Reading the interface between a minibinder and ribosome-binding factor A

The surface that this binder covers on ribosome-binding factor A, from Pseudomonadota, runs from a helical stretch near the start of the chain, across strands and their neighbouring loops, to a helix near the far end. The binder has 71 residues and meets this surface with two helices. All structures and changes in binding described here are computed from modelled interfaces, and none is measured.

Target sequence: MAREFSRTSRIGEVMQRELAQLIQHDLADPRVSLVTVSHVDVTADLKYARIYVTRFNGFDSDAAADECLQGLQNAAGFLRRQLAKRVKLRVMPELQFRYDKSLEHGFYMDELISKANADQHKPDDENE

Starting binder sequence: HEEEDAGLSPEEKRQKRILEYRRQVFAYELVLEILEKYIKKQDTPLARNMYRFTQRLLAKAQRQLAEARAQ

Each step edits the baseline, meaning the best design so far, and is compared with it. Edits are always in the binder and carry forward only when the variant becomes the new baseline.

What follows from p.Glu12Gln with p.Arg22Leu, both in helix 1, where Glu12 grazes target Met1 and Arg22 forms a salt bridge with target Glu13? The variant is a poorer predicted binder. It cannot be placed reliably on the target. Loss of the salt bridge is a plausible cause, though the edits are not separated.

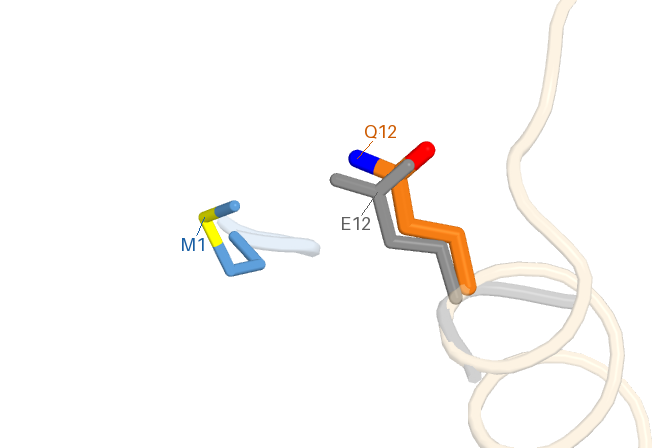
The p.Glu12Gln variant is laid onto the earlier pose near target Met1, with the old side chain gray, the new one orange and the target blue. These views use one predicted model apiece and draw its polar contacts as dashes; the description keeps to bonds found in a majority of the models.

Leu35 in helix 1 rests against target Phe56, a loop residue, so what does p.Leu35Gly do? Computed binding goes up sharply, and this becomes the baseline. Gly35 hardly reaches Phe56, but binder Tyr38 and Ala47 now meet that ring. Binder Leu30 shifts from target Ala20 to Thr36, and binder Arg23 leaves target Glu13. Removing the side chain probably lets Phe56 settle between the binder's helices.

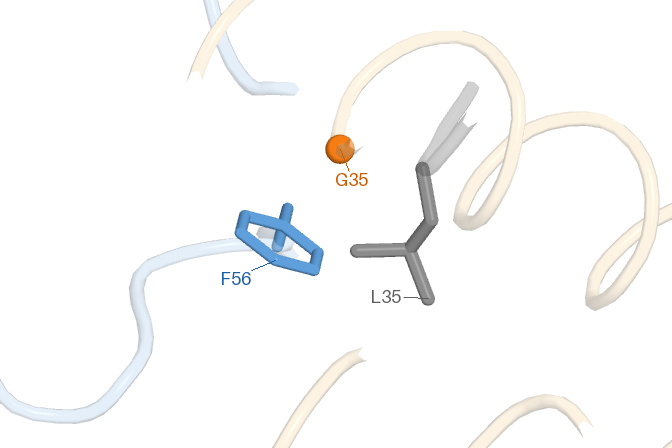
The p.Leu35Gly edit is shown beside target Phe56.

How does p.Lys16Val with p.Asn49Val fare, given that Lys16 in helix 1 brushes target Phe5, while Asn49 in helix 2 touches target Phe107 and hydrogen-bonds to Glu111? A much weaker binder is expected. Its position on the target is uncertain. Valine cannot make that hydrogen bond and is poorly suited to helices, so either edit could contribute.

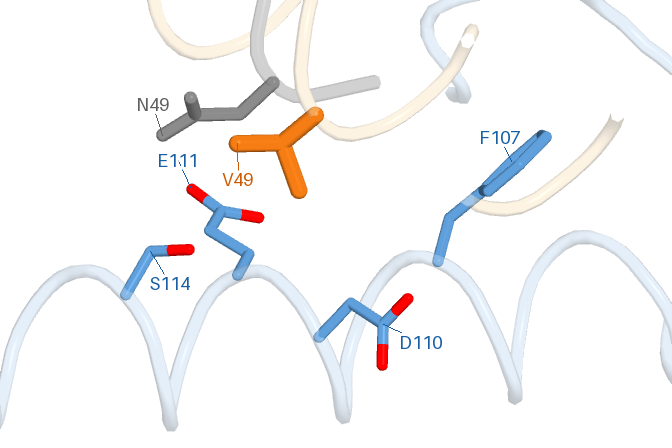
The p.Asn49Val edit appears with target Phe107, Asp110 and Glu111.

What about p.Arg22Lys with p.Ile34Phe, where Arg22 pairs with target Glu13 and Ile34, further along helix 1, nestles among target Gln24, Leu34 and Thr36? Computed binding goes down steeply. No dependable arrangement emerges. Lysine keeps the charge but changes its reach, and phenylalanine may crowd its site, but neither can be blamed alone.

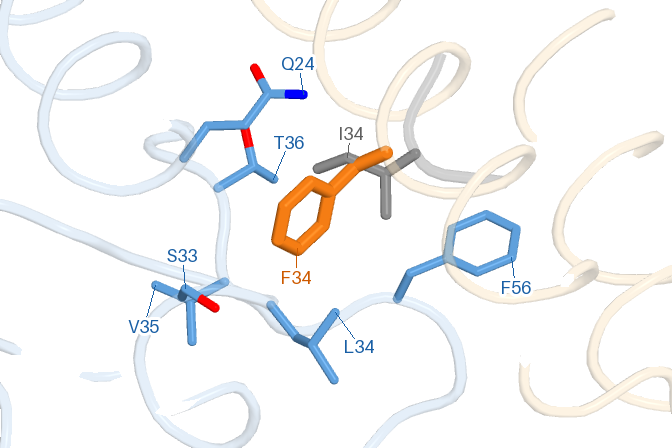
Target Gln24, Leu34, Thr36 and Phe56 are drawn around p.Ile34Phe.

Arg23 in helix 1 has a backbone hydrogen bond with target Gln16; what is the effect of p.Arg23Ile? The result is a far poorer predicted binder. It adopts a different pose, with Ile23 against target Val40, Ile51 and Leu83. In this sequence, the added hydrophobic side chain may favor a competing placement.

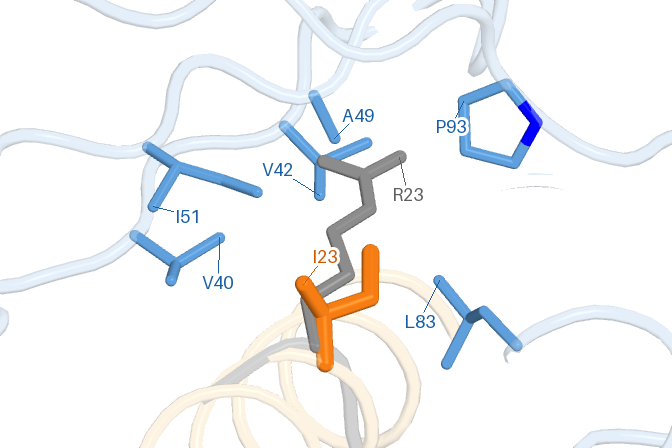
The p.Arg23Ile edit is shown near target Val40, Ile51 and Leu83, with the old binder laid onto the new pose.

What do p.Asn49Gly and p.Tyr51Phe do in helix 2, where Asn49 meets target Phe107 and Glu111, and Tyr51 leans on target Phe56? Computed binding goes down. Phe51 keeps its contact, whereas Gly49 loses the hydrogen bond to Glu111 and only skims Phe107. Those losses and glycine's flexibility may be responsible, although the missing tyrosine hydroxyl could also matter.

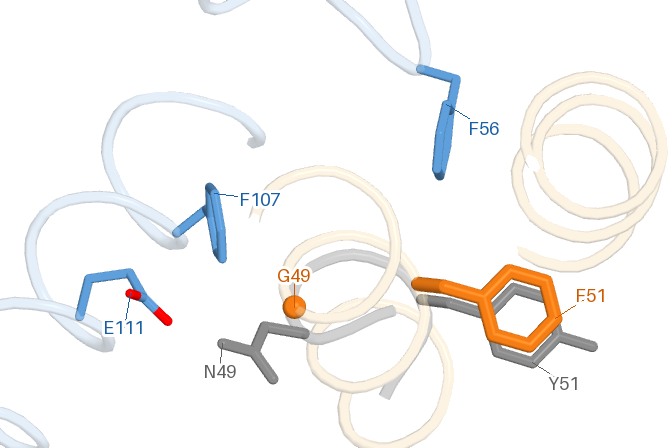
The edits p.Asn49Gly and p.Tyr51Phe appear with target Phe56, Phe107 and Glu111.

Met50 in helix 2 sits among target Phe56, Phe59, Leu103 and Phe107, so how does p.Met50Phe compare? Computed binding is about the same, and the baseline stays. Phe50 keeps those neighbours and adds target Asn57. This hydrophobic patch seems to accept a ring as readily as a flexible chain.

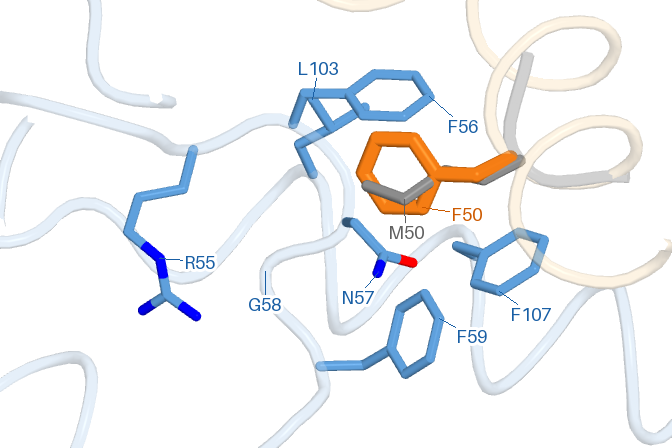
The p.Met50Phe edit is drawn among target Phe56, Asn57, Phe59, Leu103 and Phe107.

What if p.Met50Leu at that patch comes with p.Ile34Asn, replacing the isoleucine beside target Gln24, Leu34 and Thr36? The variant is a comparable predicted binder and is not kept. Asn34 hydrogen-bonds to target Thr36 and the backbone of Leu34 and Val35, while Leu50 retains only target Phe56 and Phe107. New polar bonds may offset reduced packing, or both edits may simply be tolerated.

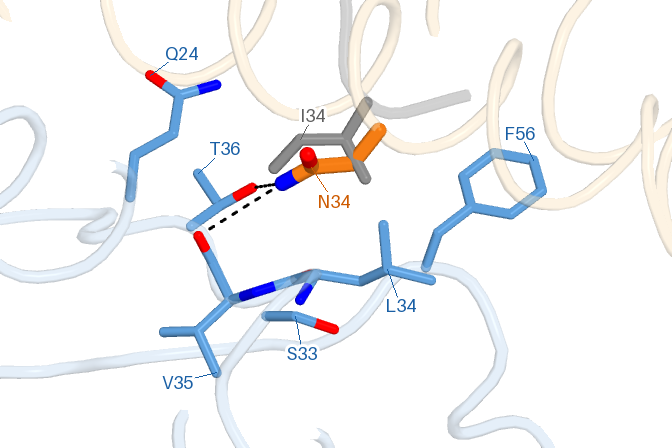
The p.Ile34Asn edit is shown with target Gln24, Leu34, Val35 and Thr36.

What comes of p.Leu19Lys with p.Phe53Met, when Leu19 in helix 1 touches target Phe5 and Phe53 in helix 2 lies across target Leu103, Gly106, Phe107 and Asp110? This is expected to be a much weaker binder. Its placement is too uncertain to assign contacts. One edit puts a charge at a hydrophobic contact and the other removes a broad ring, so both are plausible causes.

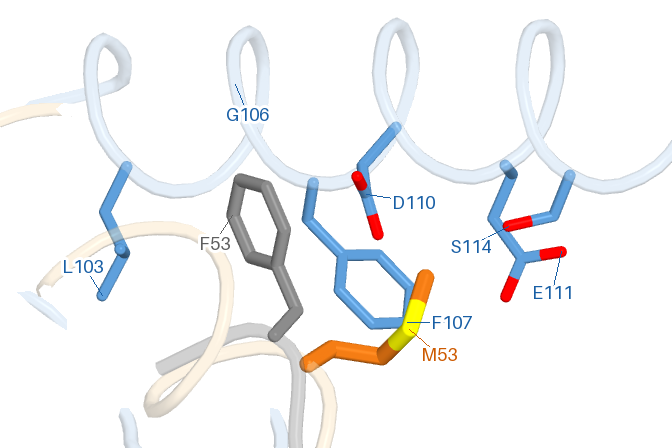
The p.Phe53Met edit appears beside target Leu103, Gly106, Phe107 and Asp110.

How does p.Phe53Ile fare alone against that same stretch of target helix? Computed binding falls a long way. Ile53 reaches only target Phe107. Target Gly106 has no side chain and likely leaves a shallow hollow that a flat ring covers better than a short, branched group.

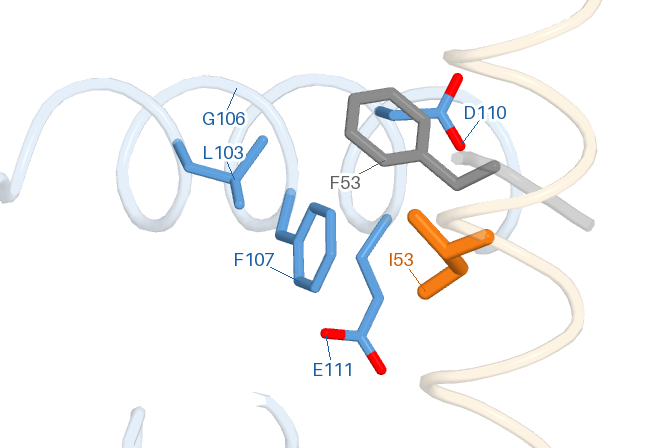
Target Leu103, Gly106, Phe107 and Asp110 are drawn with p.Phe53Ile.

What happens with p.Leu30His and p.Phe53Tyr, which alter helix 1's contact with target Thr36 and the ring over target Gly106? The variant is a better predicted binder and becomes the baseline. His30 hydrogen-bonds to Thr36 and touches target Ala20, while Tyr53 keeps the old ring's contacts. Binder Phe26 also gains Ala20, and binder Ile34 loses Thr36. A polar partner for the threonine hydroxyl may explain the gain, but neither edit is tested alone.

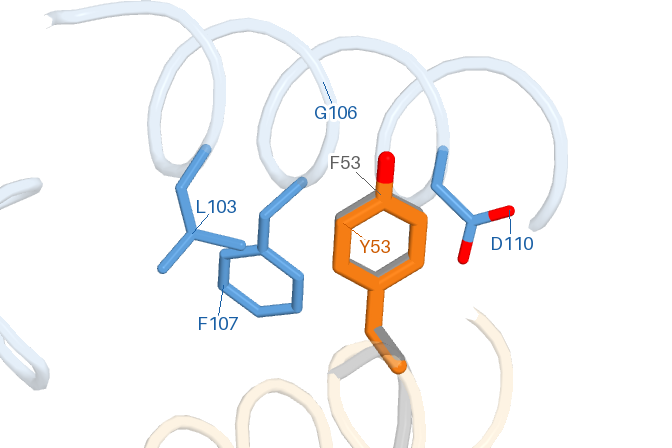
The p.Phe53Tyr edit is shown against target Leu103, Gly106, Phe107 and Asp110.

In helix 1, Arg22 pairs with target Glu13 near the like-charged Arg17, and Phe26 covers target Gln16, Arg17 and Ala20; what do p.Arg22Thr and p.Phe26Ala bring? Computed binding goes down. Thr22 scarcely reaches Glu13, and Ala26 only grazes Gln16. Losing the salt bridge and the ring's coverage probably outweighs any relief from charge repulsion.

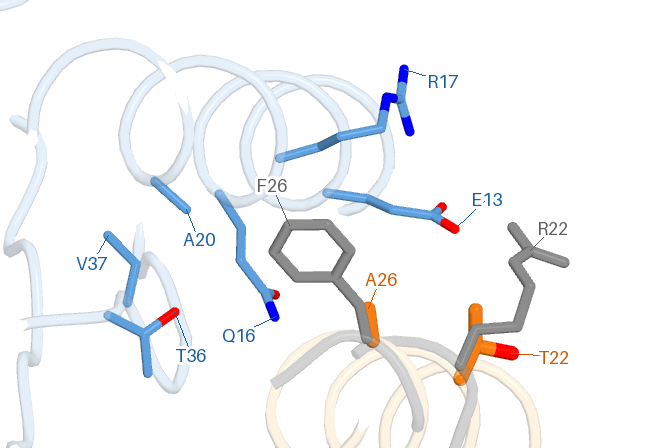
The edits p.Arg22Thr and p.Phe26Ala appear with target Glu13, Gln16, Arg17 and Ala20.

What does p.Asn49Arg do where asparagine touches target Phe107 and hydrogen-bonds to Glu111? Predicted binding is essentially unchanged, so Asn49 stays. Arg49 keeps both neighbours and forms a salt bridge with Glu111. The cost of ordering and partly dehydrating a long charged side chain may cancel the added attraction.

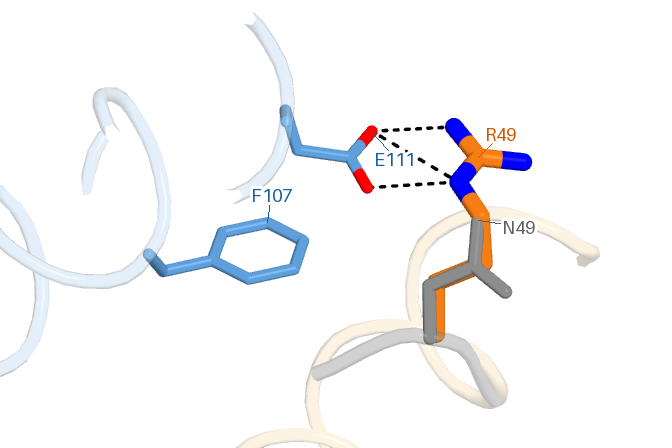
The p.Asn49Arg edit is drawn beside target Phe107 and Glu111.

How do p.Arg23Ile and p.Met50Phe fare together, now that Arg23 touches target His39 as well as Gln16, and Met50 still meets target Phe56, Phe59, Leu103 and Phe107? A stronger binder is expected, and both edits enter the baseline. Ile23 keeps the backbone hydrogen bond and lies against target Glu13 and His39. Phe50 trades target Phe59 for Asn57, binder Ile34 and Ile39 gain Phe56, and binder Asn49 loses its hydrogen bond to target Glu111. Closer enclosure of Phe56 may help. Earlier, p.Arg23Ile alone was very costly and p.Met50Phe neutral, so their effects appear to depend on each other or on binder His30 and Tyr53.

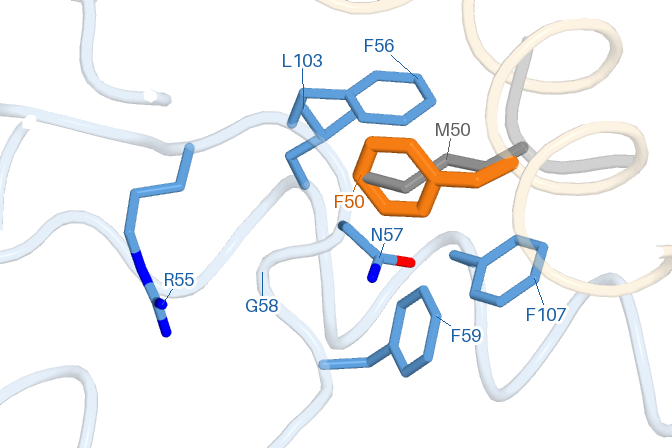
Target Phe56, Asn57, Phe59, Leu103 and Phe107 are shown around p.Met50Phe.

What about p.Ile39Thr with p.Leu57Glu, where Ile39 in helix 1 contacts target Phe56 and Leu57 in helix 2 brushes target Leu103? The variant is a much poorer predicted binder. No trustworthy pose results. Both edits bring polarity next to hydrophobic target residues, which probably carries a cost, though their shares are unknown.

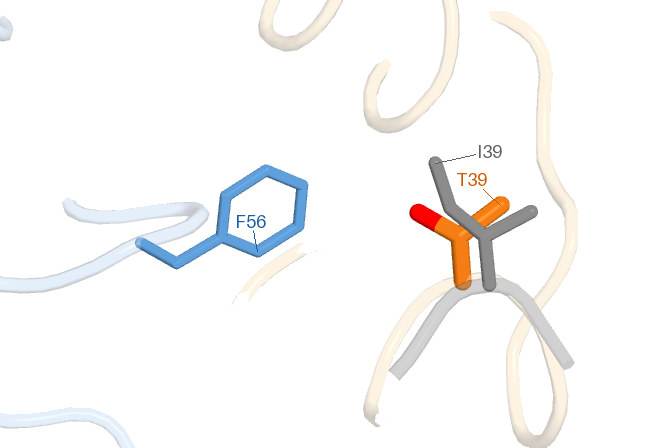
The p.Ile39Thr variant is laid onto the earlier pose beside target Phe56.

With Gly35 just within reach of target Phe56 and Asn49 against target Phe107, what follows from p.Gly35Ala and p.Asn49Arg? Computed binding drops. Arg49 again pairs with target Glu111, and Ala35 meets Phe56, but binder Ile39 and Ala47 lose that ring. Since p.Asn49Arg was neutral on an earlier baseline, the likelier cause is the new methyl group holding Phe56 away.

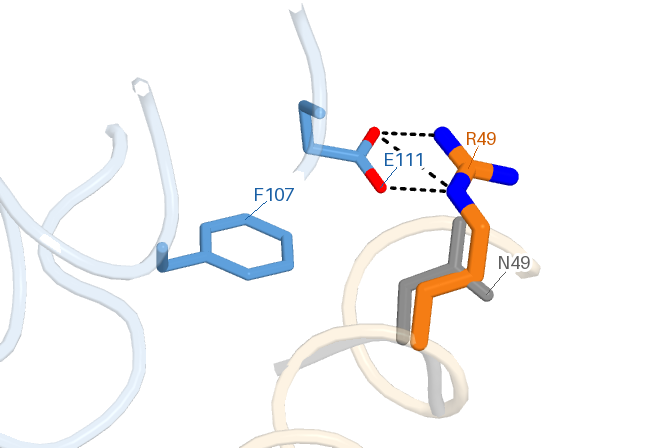
The p.Asn49Arg edit of this pair appears with target Phe107 and Glu111.

How does p.Ile39Trp change matters where isoleucine borders target Phe56? It gives a poorer predicted binder. Trp39 makes no lasting contact with the target, suggesting that its bulky ring cannot fit where isoleucine sits.

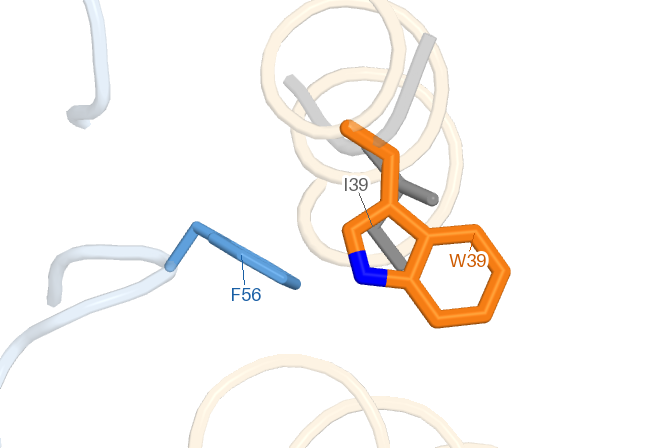
The p.Ile39Trp edit is shown with target Phe56.

What does p.Gly35Leu do at glycine's faint contact with target Phe56? The variant is expected to be a weaker binder. Leu35 touches Phe56, while binder Val31 and Ile34 lose it. As with alanine, a side chain here seems to gain its own contact at its neighbours' expense.

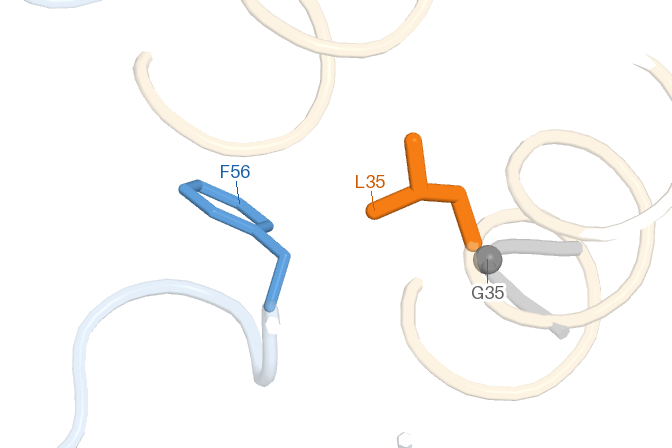
The p.Gly35Leu edit is drawn next to target Phe56.

The best design overall carries p.Arg23Ile, p.Leu30His, p.Leu35Gly, p.Met50Phe and p.Phe53Tyr. It is a far better predicted binder than the start, and its interface is modelled with confidence.

Final binder sequence: HEEEDAGLSPEEKRQKRILEYRIQVFAYEHVLEIGEKYIKKQDTPLARNFYRYTQRLLAKAQRQLAEARAQ

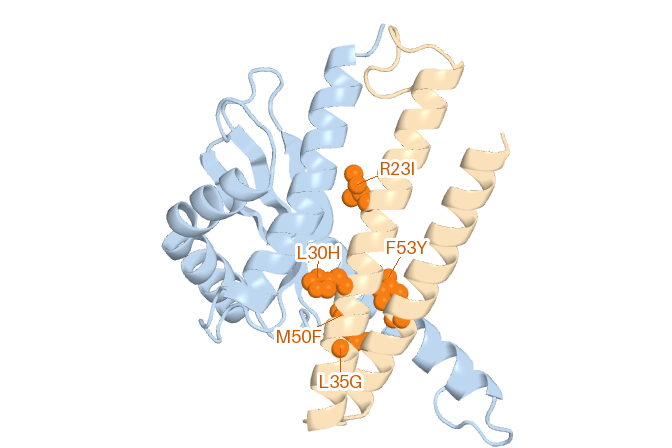
The whole final complex shows the target in pale blue and the binder in pale orange, with side chains that differ from the start as orange spheres.

The predictions favor a binder that encloses target Phe56 with hydrophobic and aromatic side chains, here Val31, Ile34, Tyr38, Ile39, Ala47, Phe50 and Tyr51, while Gly35 leaves room for the ring. They also favor an aromatic residue at binder position 53, across target Leu103, Gly106 and Phe107, with binder Arg56 pairing with target Asp110 nearby. Binder position 50 tolerates several hydrophobic shapes, and position 49 accepts asparagine or arginine.

Along helix 1, the favored design pairs Arg22 with target Glu13, lays Phe26 over target Gln16, Arg17 and Ala20, and offers His30 to target Thr36. Its Ile23 is favored only in company with other edits. The predictions argue against a side chain at binder position 35, tryptophan at 39 and loss of the ring at 53. Less directly, because the evidence comes from paired edits, they discourage replacing Arg22, enlarging Ile34 or adding polarity at binder positions 19, 39 and 57.